# Mutating a nanobody against an HU family DNA-binding protein

Target, an HU family DNA-binding protein from Eubacteriales: MVKNDVLRNVAGKLEGYSQKDVEAVLSAYAEVVIETLTNDKTEKVPLIGIGNFTAKHVDEKSGIVQLGENKGSTWHKDAEDQLAFKISKSVKTLA

Starting nanobody, numbered sequentially along its chain: QVQLQESGGGLVQAGGSLKLSCTASGLTSDIQAMGWFRQIARKKREFVASIYVVTGSKNYLDSVKGRFIISRDDAKNTLYLQMNSLKPEDTAVYYCAAMEFYSNVDSPKAWDYWGQGTQVTVSS

Predicted starting complex, target first:
Amino acid sequence: MVKNDVLRNVAGKLEGYSQKDVEAVLSAYAEVVIETLTNDKTEKVPLIGIGNFTAKHVDEKSGIVQLGENKGSTWHKDAEDQLAFKISKSVKTLA
Amino acid sequence: QVQLQESGGGLVQAGGSLKLSCTASGLTSDIQAMGWFRQIARKKREFVASIYVVTGSKNYLDSVKGRFIISRDDAKNTLYLQMNSLKPEDTAVYYCAAMEFYSNVDSPKAWDYWGQGTQVTVSS
């Protein structure tokens, strides 16, 4: 299923909303998710009826290159916060 | 393949204006945002401005708010940066960028496609 299929199917569930209207709403929702979680890593942003977008902390990592022409050198990856999604318990099963 | 080409850079005196252009080819409907970054040698790329493709929402670096105006011509697939009241600290290589998936616009890692850059030099 590609983007246009999603827009068409969502618009098909509504009266008075074009695919362009649906795209505008979904795009604005995505902006709210990213901006909210960028500004407050403790927030949750619901995808209503399915789950919550959250920020997940990933610790820094480092190590020694094991293979290739750079074998034996060090590498480092900084800690970061990543976008994550937690599915609602009630929706997990698609049976 | 997405390709970005900047133009409009040059030498200008402090207080002057320049308008940068970025022509895009190969854009897909999956591009969510376009923006401008700038870089002084040996420093990290700094976010300048962005515009979301669908909503038209704009973001600016605080130090350029009120002086720089980002805009887009959808028909020409061209991104612009109008730079007014230029200061010597605005001197940098300016890069056009495009983002495929929504992310923090301030982070260079969020941007999937980059142009070659155009030099802007503001003399005192």
């Amino acid at each position: 299923m590609v983007k246009n299929d999603v827009l068409r199917n969502v618009a098909g569930k509504l009266e008075g909303y074009s695919q362009k209207d649906v795209e505008a709403v979904l795009s604005a929702y995505a902006e709210v998710v990213i901006e909210t979680l960028t500004n407050d890593k403790t927030e949750k942003v619901p995808l209503i009826g399915i789950g919550n977008f959250t920020a997940k902390h990933v610790d820094e990592k480092s190590g020694i290159v094991q293979l290739g022409e750079n074998k034996g050198s060090t590498w480092h990856k900084d800690a970061e916060d990543q976008l994550a999604f937690k599915i609602s318990k009630s929706v997990k099963t698609l049976a | 393949q997405v390709q970005l080409q900047e133009s409009g850079g040059g030498l200008v005196q402090a207080g002057g204006s320049l308008k940068l252009s970025c022509t895009a080819s190969g854009l897909t409907s999956d591009i969510q945002a376009m923006g401008w970054f700038r870089q002084i040698a040996r420093k990290k790329r700094e976010f300048v401005a962005s515009i979301y493709v669908v909503t038209g929402s704009k973001n600016y670096l605080d130090s350029v708010k009120g002086r720089f105006i980002i805009s887009r011509d959808d028909a020409k697939n061209t991104l612009y940066l109008q730079m007014n009241s230029l200061k010597p600290e605005d001197t940098a290589v300016y890069y056009c960028a495009a983002m495929e998936f929504y992310s923090n616009v301030d982070s260079p890692k969020a941007w999937d496609y980059w142009g070659q850059g155009t030099q802007v030099t503001v003399s005192s």

All structures and binding outcomes here are computed predictions, not measurements.

## 1. S57R+Y102F+S103R+A110R

Problem: How does S57R+Y102F+S103R+A110R compare with the starting nanobody?

Solution: Predicted affinity increases, making this variant the incumbent, the best design so far. Binder Ser57 hydrogen-bonds to target Glu31, whereas Arg57 forms salt bridges with Glu31 and Glu35. Binder Phe102 stays against target Ala30 and Glu31 but trades Ile34 for Ser27. Binder position 103 still only grazes target Ile34, and 110 has no lasting contact.

Elsewhere, binder Ser29 loses its backbone hydrogen bond to target Lys3, and binder Val54 leaves target Ala24. Pairing arginine with an acidic helix plausibly helps, though the mutations are not separated here.

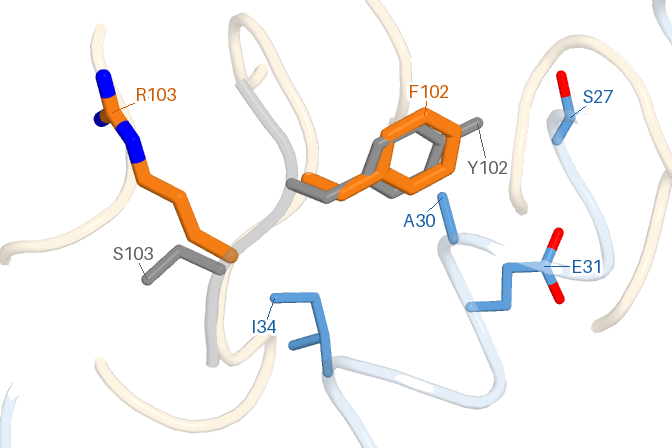
Y102F+S103R beside target Ser27, Ala30, Glu31 and Ile34, with old side chains gray, new ones orange and target residues blue. Here and below, any dashes link polar atoms that lie close in one sampled model; the text goes by what most predictions agree on, which may be fewer bonds.

## 2. T55F+R57K

Problem: What does T55F+R57K do to the incumbent?

Solution: The modelled interface deteriorates sharply. Binder Thr55 nestles against target Ser27, Ala28 and Glu31 and hydrogen-bonds to Glu31, but the variant cannot be placed reliably. Phenylalanine may be too bulky there, and lysine may not reproduce arginine's salt bridges.

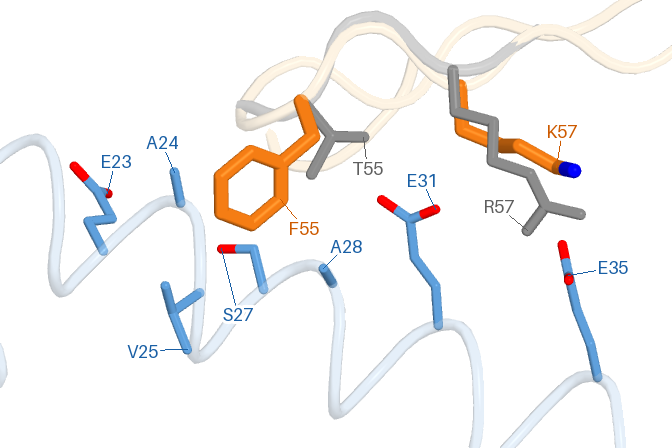
T55F+R57K laid onto the incumbent's pose, near target Ser27, Ala28, Glu31 and Glu35.

## 3. V53T+R57S+F102Y+R103S

Problem: How does V53T+R57S+F102Y+R103S fare?

Solution: It is predicted to diminish binding, and its pose is uncertain. Binder Val53 has no stable contact to lose, while the other mutations restore starting residues. Removing the salt bridges of binder Arg57 is one likely cause.

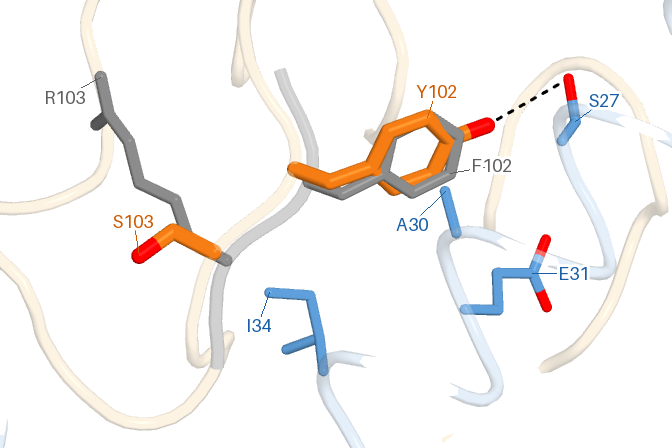
F102Y+R103S beside target Ser27, Ala30, Glu31 and Ile34.

## 4. T55N

Problem: What follows from T55N alone?

Solution: Predicted affinity decreases greatly, leaving no trustworthy pose. Asparagine can form hydrogen bonds too, so polarity seems insufficient. Threonine's compact, branched shape probably matters for fitting against target Ser27 and Ala28 while reaching Glu31.

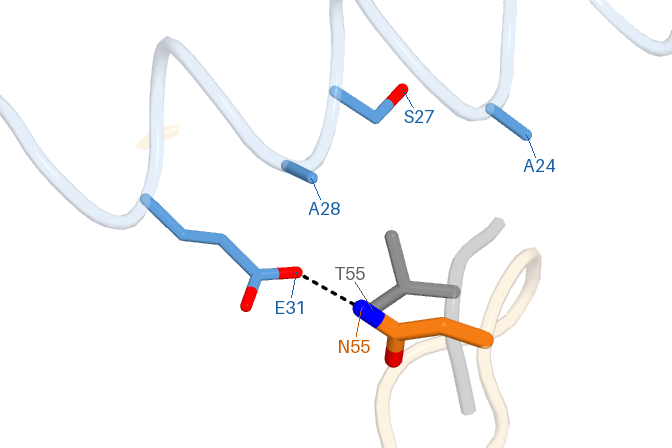
T55N beside target Ala24, Ser27, Ala28 and Glu31.

## 5. N104H

Problem: What effect does N104H have?

Solution: The modelled interface deteriorates. Binder His104 rests on target Thr38 as asparagine does, and binder Ser29 and Val54 regain their respective contacts with target Lys3 and Ala24. These contacts do not explain the decline.

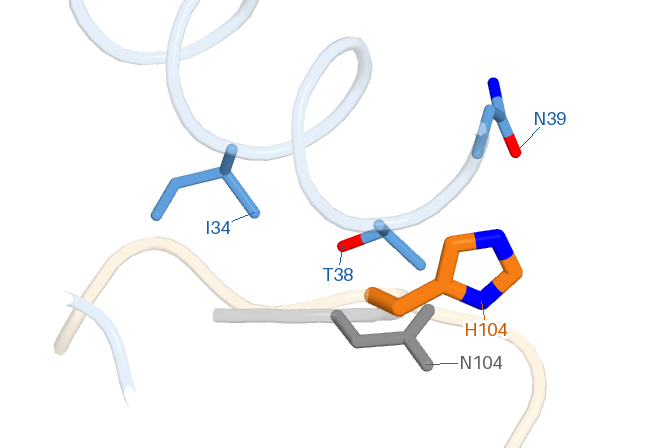
N104H beside target Ile34, Thr38 and Asn39.

## 6. Y52L+T55S

Problem: How does the incumbent respond to Y52L+T55S?

Solution: Predicted affinity decreases steeply, and no dependable pose emerges. Leucine removes the ring that binder Tyr52 lays against target Glu31. Serine keeps threonine's hydroxyl but lacks its methyl group. Either change could loosen the fit against the helix.

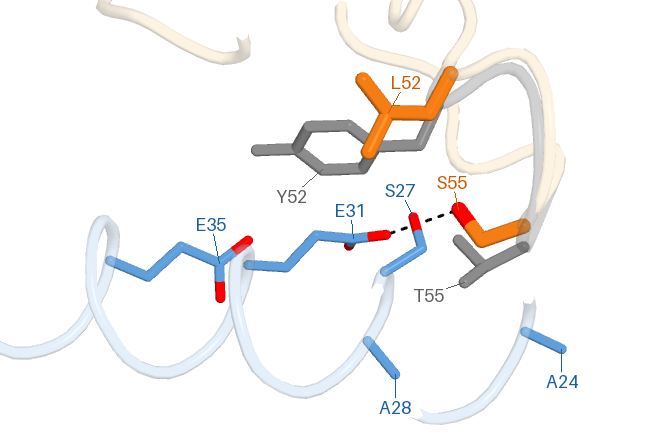
Y52L+T55S beside target Ser27, Ala28, Glu31 and Glu35.

## 7. W111Y

Problem: What happens with W111Y?

Solution: The modelled interface improves, and the mutation is carried forward. Neither aromatic residue at this CDR3 position touches the target consistently. Binder Ser29 recovers its backbone hydrogen bond to target Lys3, and binder Val54 again meets target Ala24. The same contacts accompany the decline in variant 5, so they cannot alone explain the gain.

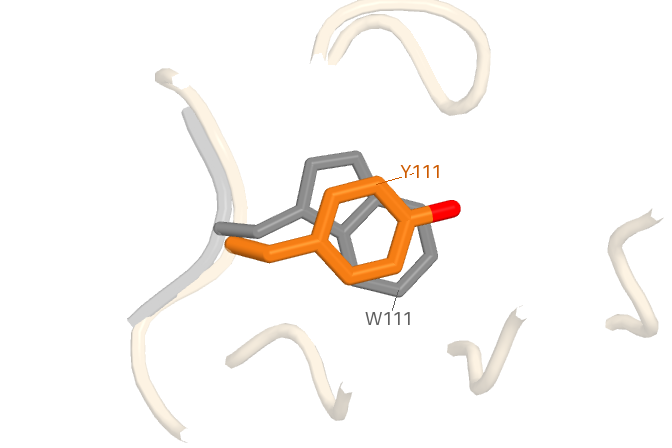
W111Y, with no target residue near enough to draw.

## 8. Q32K

Problem: How does Q32K fare?

Solution: It is predicted to boost binding and joins the incumbent. Binder Gln32, in CDR1, brushes target Ser27, whereas Lys32 has no persistent contact. Binder Ser29 also loses its bond to target Lys3. Longer-range attraction to the target's glutamates is possible, but direct contacts offer no explanation.

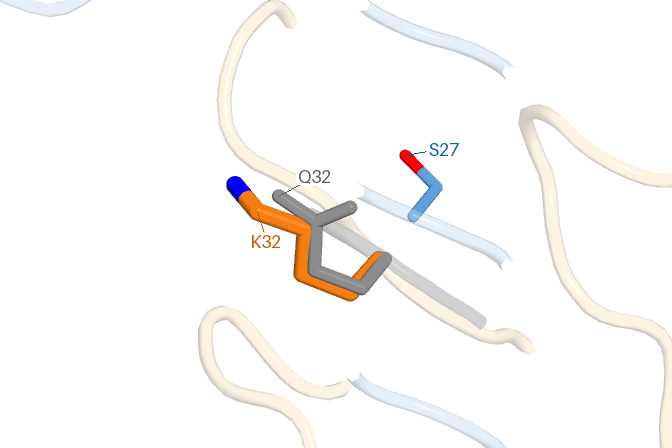
Q32K beside target Ser27.

## 9. S29N+D106K

Problem: What does S29N+D106K change?

Solution: Predicted affinity increases, and both mutations are kept. Binder position 29 still only skims target Lys3, and 106 makes no lasting contact, but binder Tyr52 now also lies against target Glu35. Replacing a negative charge with a positive one may suit this acidic surface, although neither mutation is tested alone.

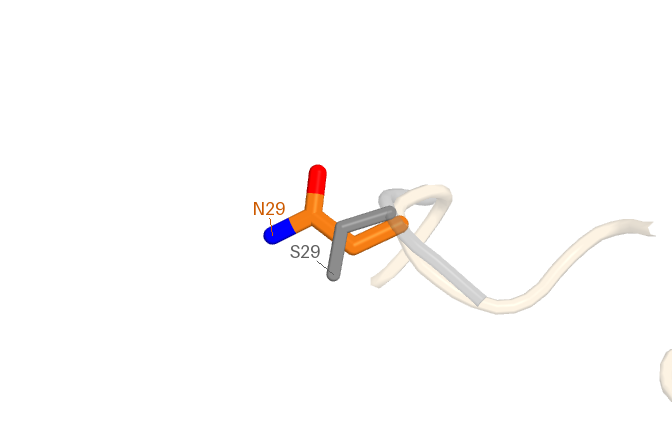
S29N, with no target residue near enough to draw.

## 10. R57Y

Problem: What is the effect of R57Y?

Solution: The modelled interface deteriorates. The salt bridges from binder Arg57 to target Glu31 and Glu35 give way to glancing contact. A large polar side chain apparently cannot stand in for a positive one here.

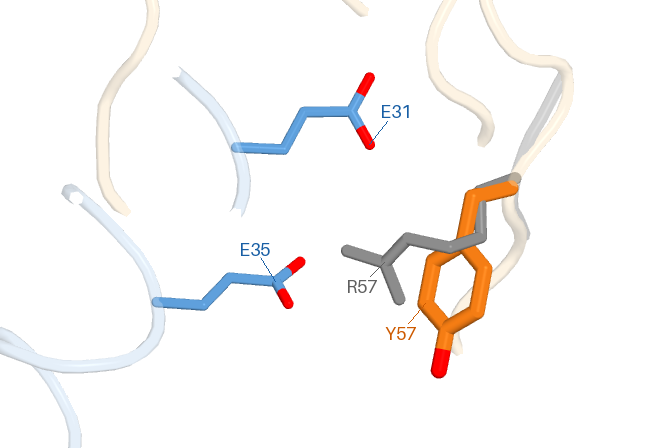
R57Y beside target Glu31 and Glu35.

## 11. N29S+R57S+F102Y+R103S

Problem: How does N29S+R57S+F102Y+R103S compare with the incumbent?

Solution: Predicted affinity decreases sharply. Binder Tyr102 retains its packing and adds a hydrogen bond to target Ser27, while binder positions 29 and 103 remain marginal. Binder Ser57 merely grazes target Glu31. The lost salt bridges probably contribute, though the other reversions may share responsibility.

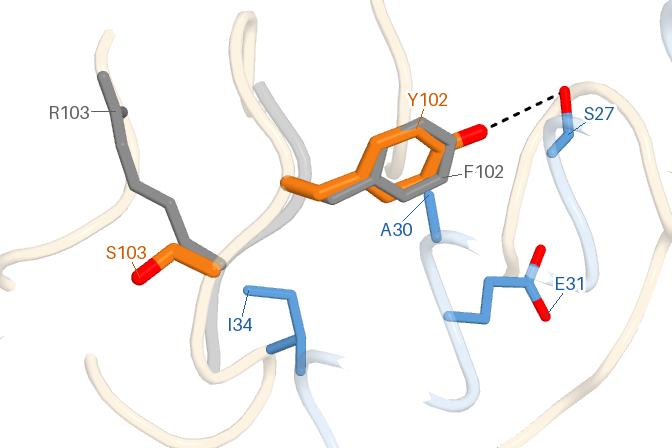
F102Y+R103S among target Ser27, Ala30, Glu31 and Ile34.

## 12. Y52D

Problem: What does Y52D do?

Solution: It is predicted to diminish binding severely, with no reliable placement on the target. In the incumbent, Tyr52 lies against target Glu31 and Glu35 and hydrogen-bonds to Glu35. Aspartate lacks the ring and its reach, and its negative charge probably repels those glutamates.

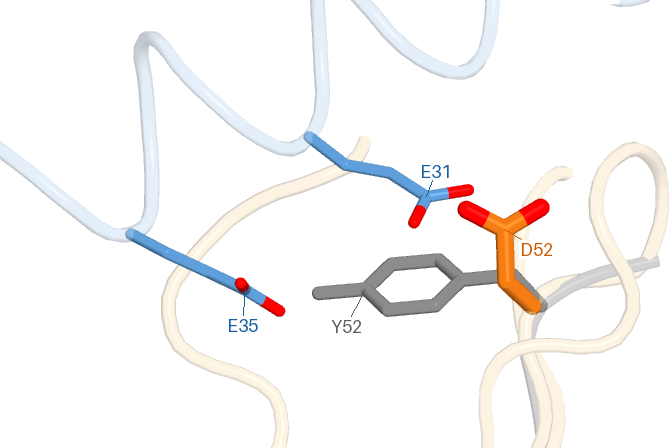
Y52D laid onto the incumbent's pose, near target Glu31 and Glu35.

## 13. N29M+Y52H+F102I+N104V

Problem: What comes of N29M+Y52H+F102I+N104V?

Solution: The modelled interface deteriorates greatly, and the pose becomes uncertain. Besides peripheral Asn29, the binder gives up Tyr52, Phe102 and Asn104, which together cover the target helix from Ser27 to Thr38. Disrupted packing is plausible, but no single mutation can be blamed.

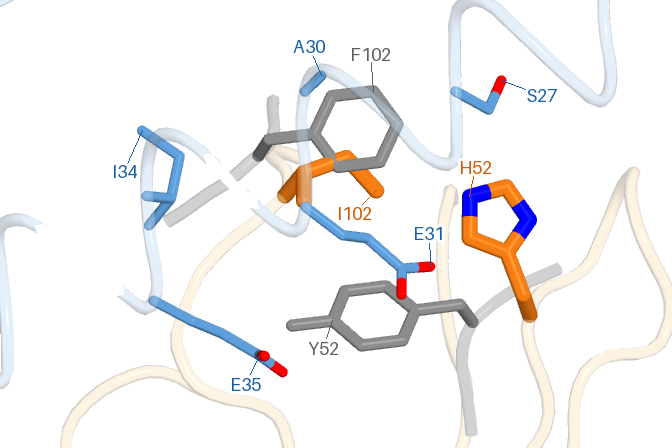
Y52H+F102I beside target Ser27, Ala30, Glu31, Ile34 and Glu35.

## 14. R57V

Problem: How does the incumbent respond to R57V?

Solution: Predicted affinity decreases. Short, uncharged binder Val57 only brushes target Glu31 and cannot form arginine's salt bridges. Together with R57Y, this suggests that the position needs positive charge with enough reach.

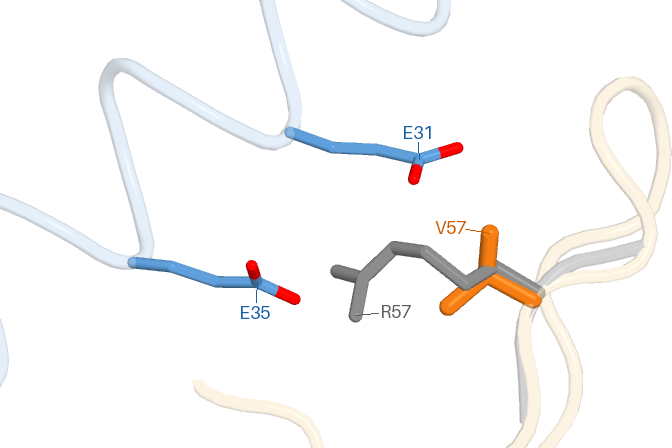
R57V beside target Glu31 and Glu35.

## 15. N29I+Y52N+T55L+N59M

Problem: What happens with N29I+Y52N+T55L+N59M?

Solution: The modelled interface deteriorates severely, leaving the new contacts unclear. In the incumbent, Asn29 and Asn59 scarcely reach target Lys3 and Glu35, respectively. Losing the packing and hydrogen bonds of binder Tyr52 and Thr55 is therefore the likelier cause.

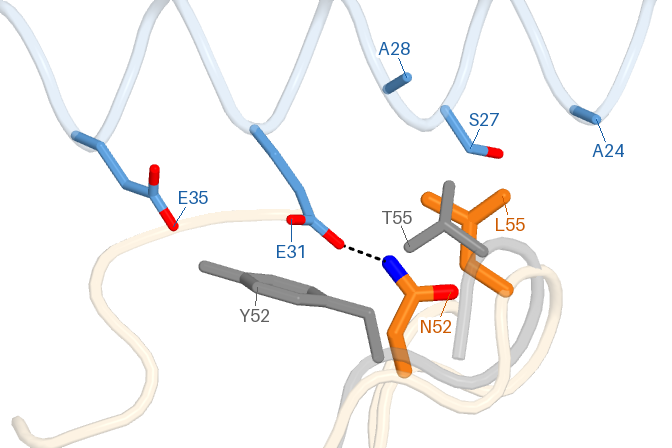
Y52N+T55L beside target Ser27, Ala28, Glu31 and Glu35.

## 16. N29Q+Y52T+T55A+R57Q

Problem: How does N29Q+Y52T+T55A+R57Q fare?

Solution: Predicted affinity decreases greatly, and the variant finds no convincing pose. Alongside the peripheral change at 29, the binder loses the Tyr52 ring, Thr55 hydroxyl and Arg57 charge. All engage target Glu31, so the variant probably dismantles the centre of the interface.

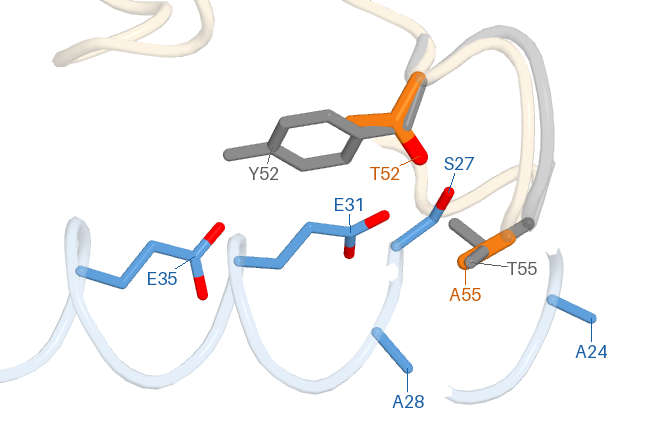
Y52T+T55A laid onto the incumbent's pose, near target Ser27, Ala28, Glu31 and Glu35.

## What this target wants from a binder

The best design is variant 9, which carries S29N+Q32K+S57R+Y102F+S103R+D106K+A110R+W111Y. Its modelled interface improves greatly on the start, though it is predicted with only moderate confidence.

Final sequence: QVQLQESGGGLVQAGGSLKLSCTASGLTNDIKAMGWFRQIARKKREFVASIYVVTGRKNYLDSVKGRFIISRDDAKNTLYLQMNSLKPEDTAVYYCAAMEFFRNVKSPKRYDYWGQGTQVTVSS

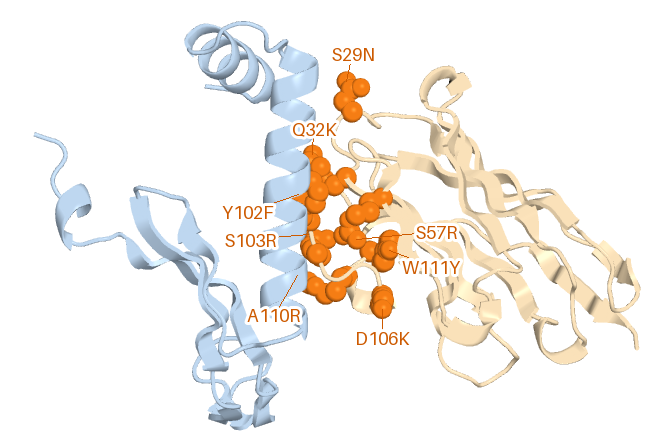
The final complex, with the target pale blue, the binder pale orange and side chains that differ from the start as orange spheres.

The predictions favor a CDR2 built around target Glu31 and Glu35. On the binder, Arg57 supplies a long, positive side chain, Tyr52 a ring with a hydroxyl, and Thr55 a compact hydrogen-bonding group against target Ser27, Ala28 and Glu31. Binder Val54, never mutated, covers target Glu23, Ala24 and Ser27.

In CDR3, the favored design places Phe102 against target Ser27, Ala30 and Glu31, although its advantage over tyrosine is never isolated. At binder position 104, asparagine is preferred to histidine beside target Thr38. Outside the contact surface, the predictions favor binder Tyr111 and Lys32, and perhaps added positive charge more generally.

They argue against aspartate at binder position 52, uncharged residues at 57, and replacing Thr55, even with polar asparagine.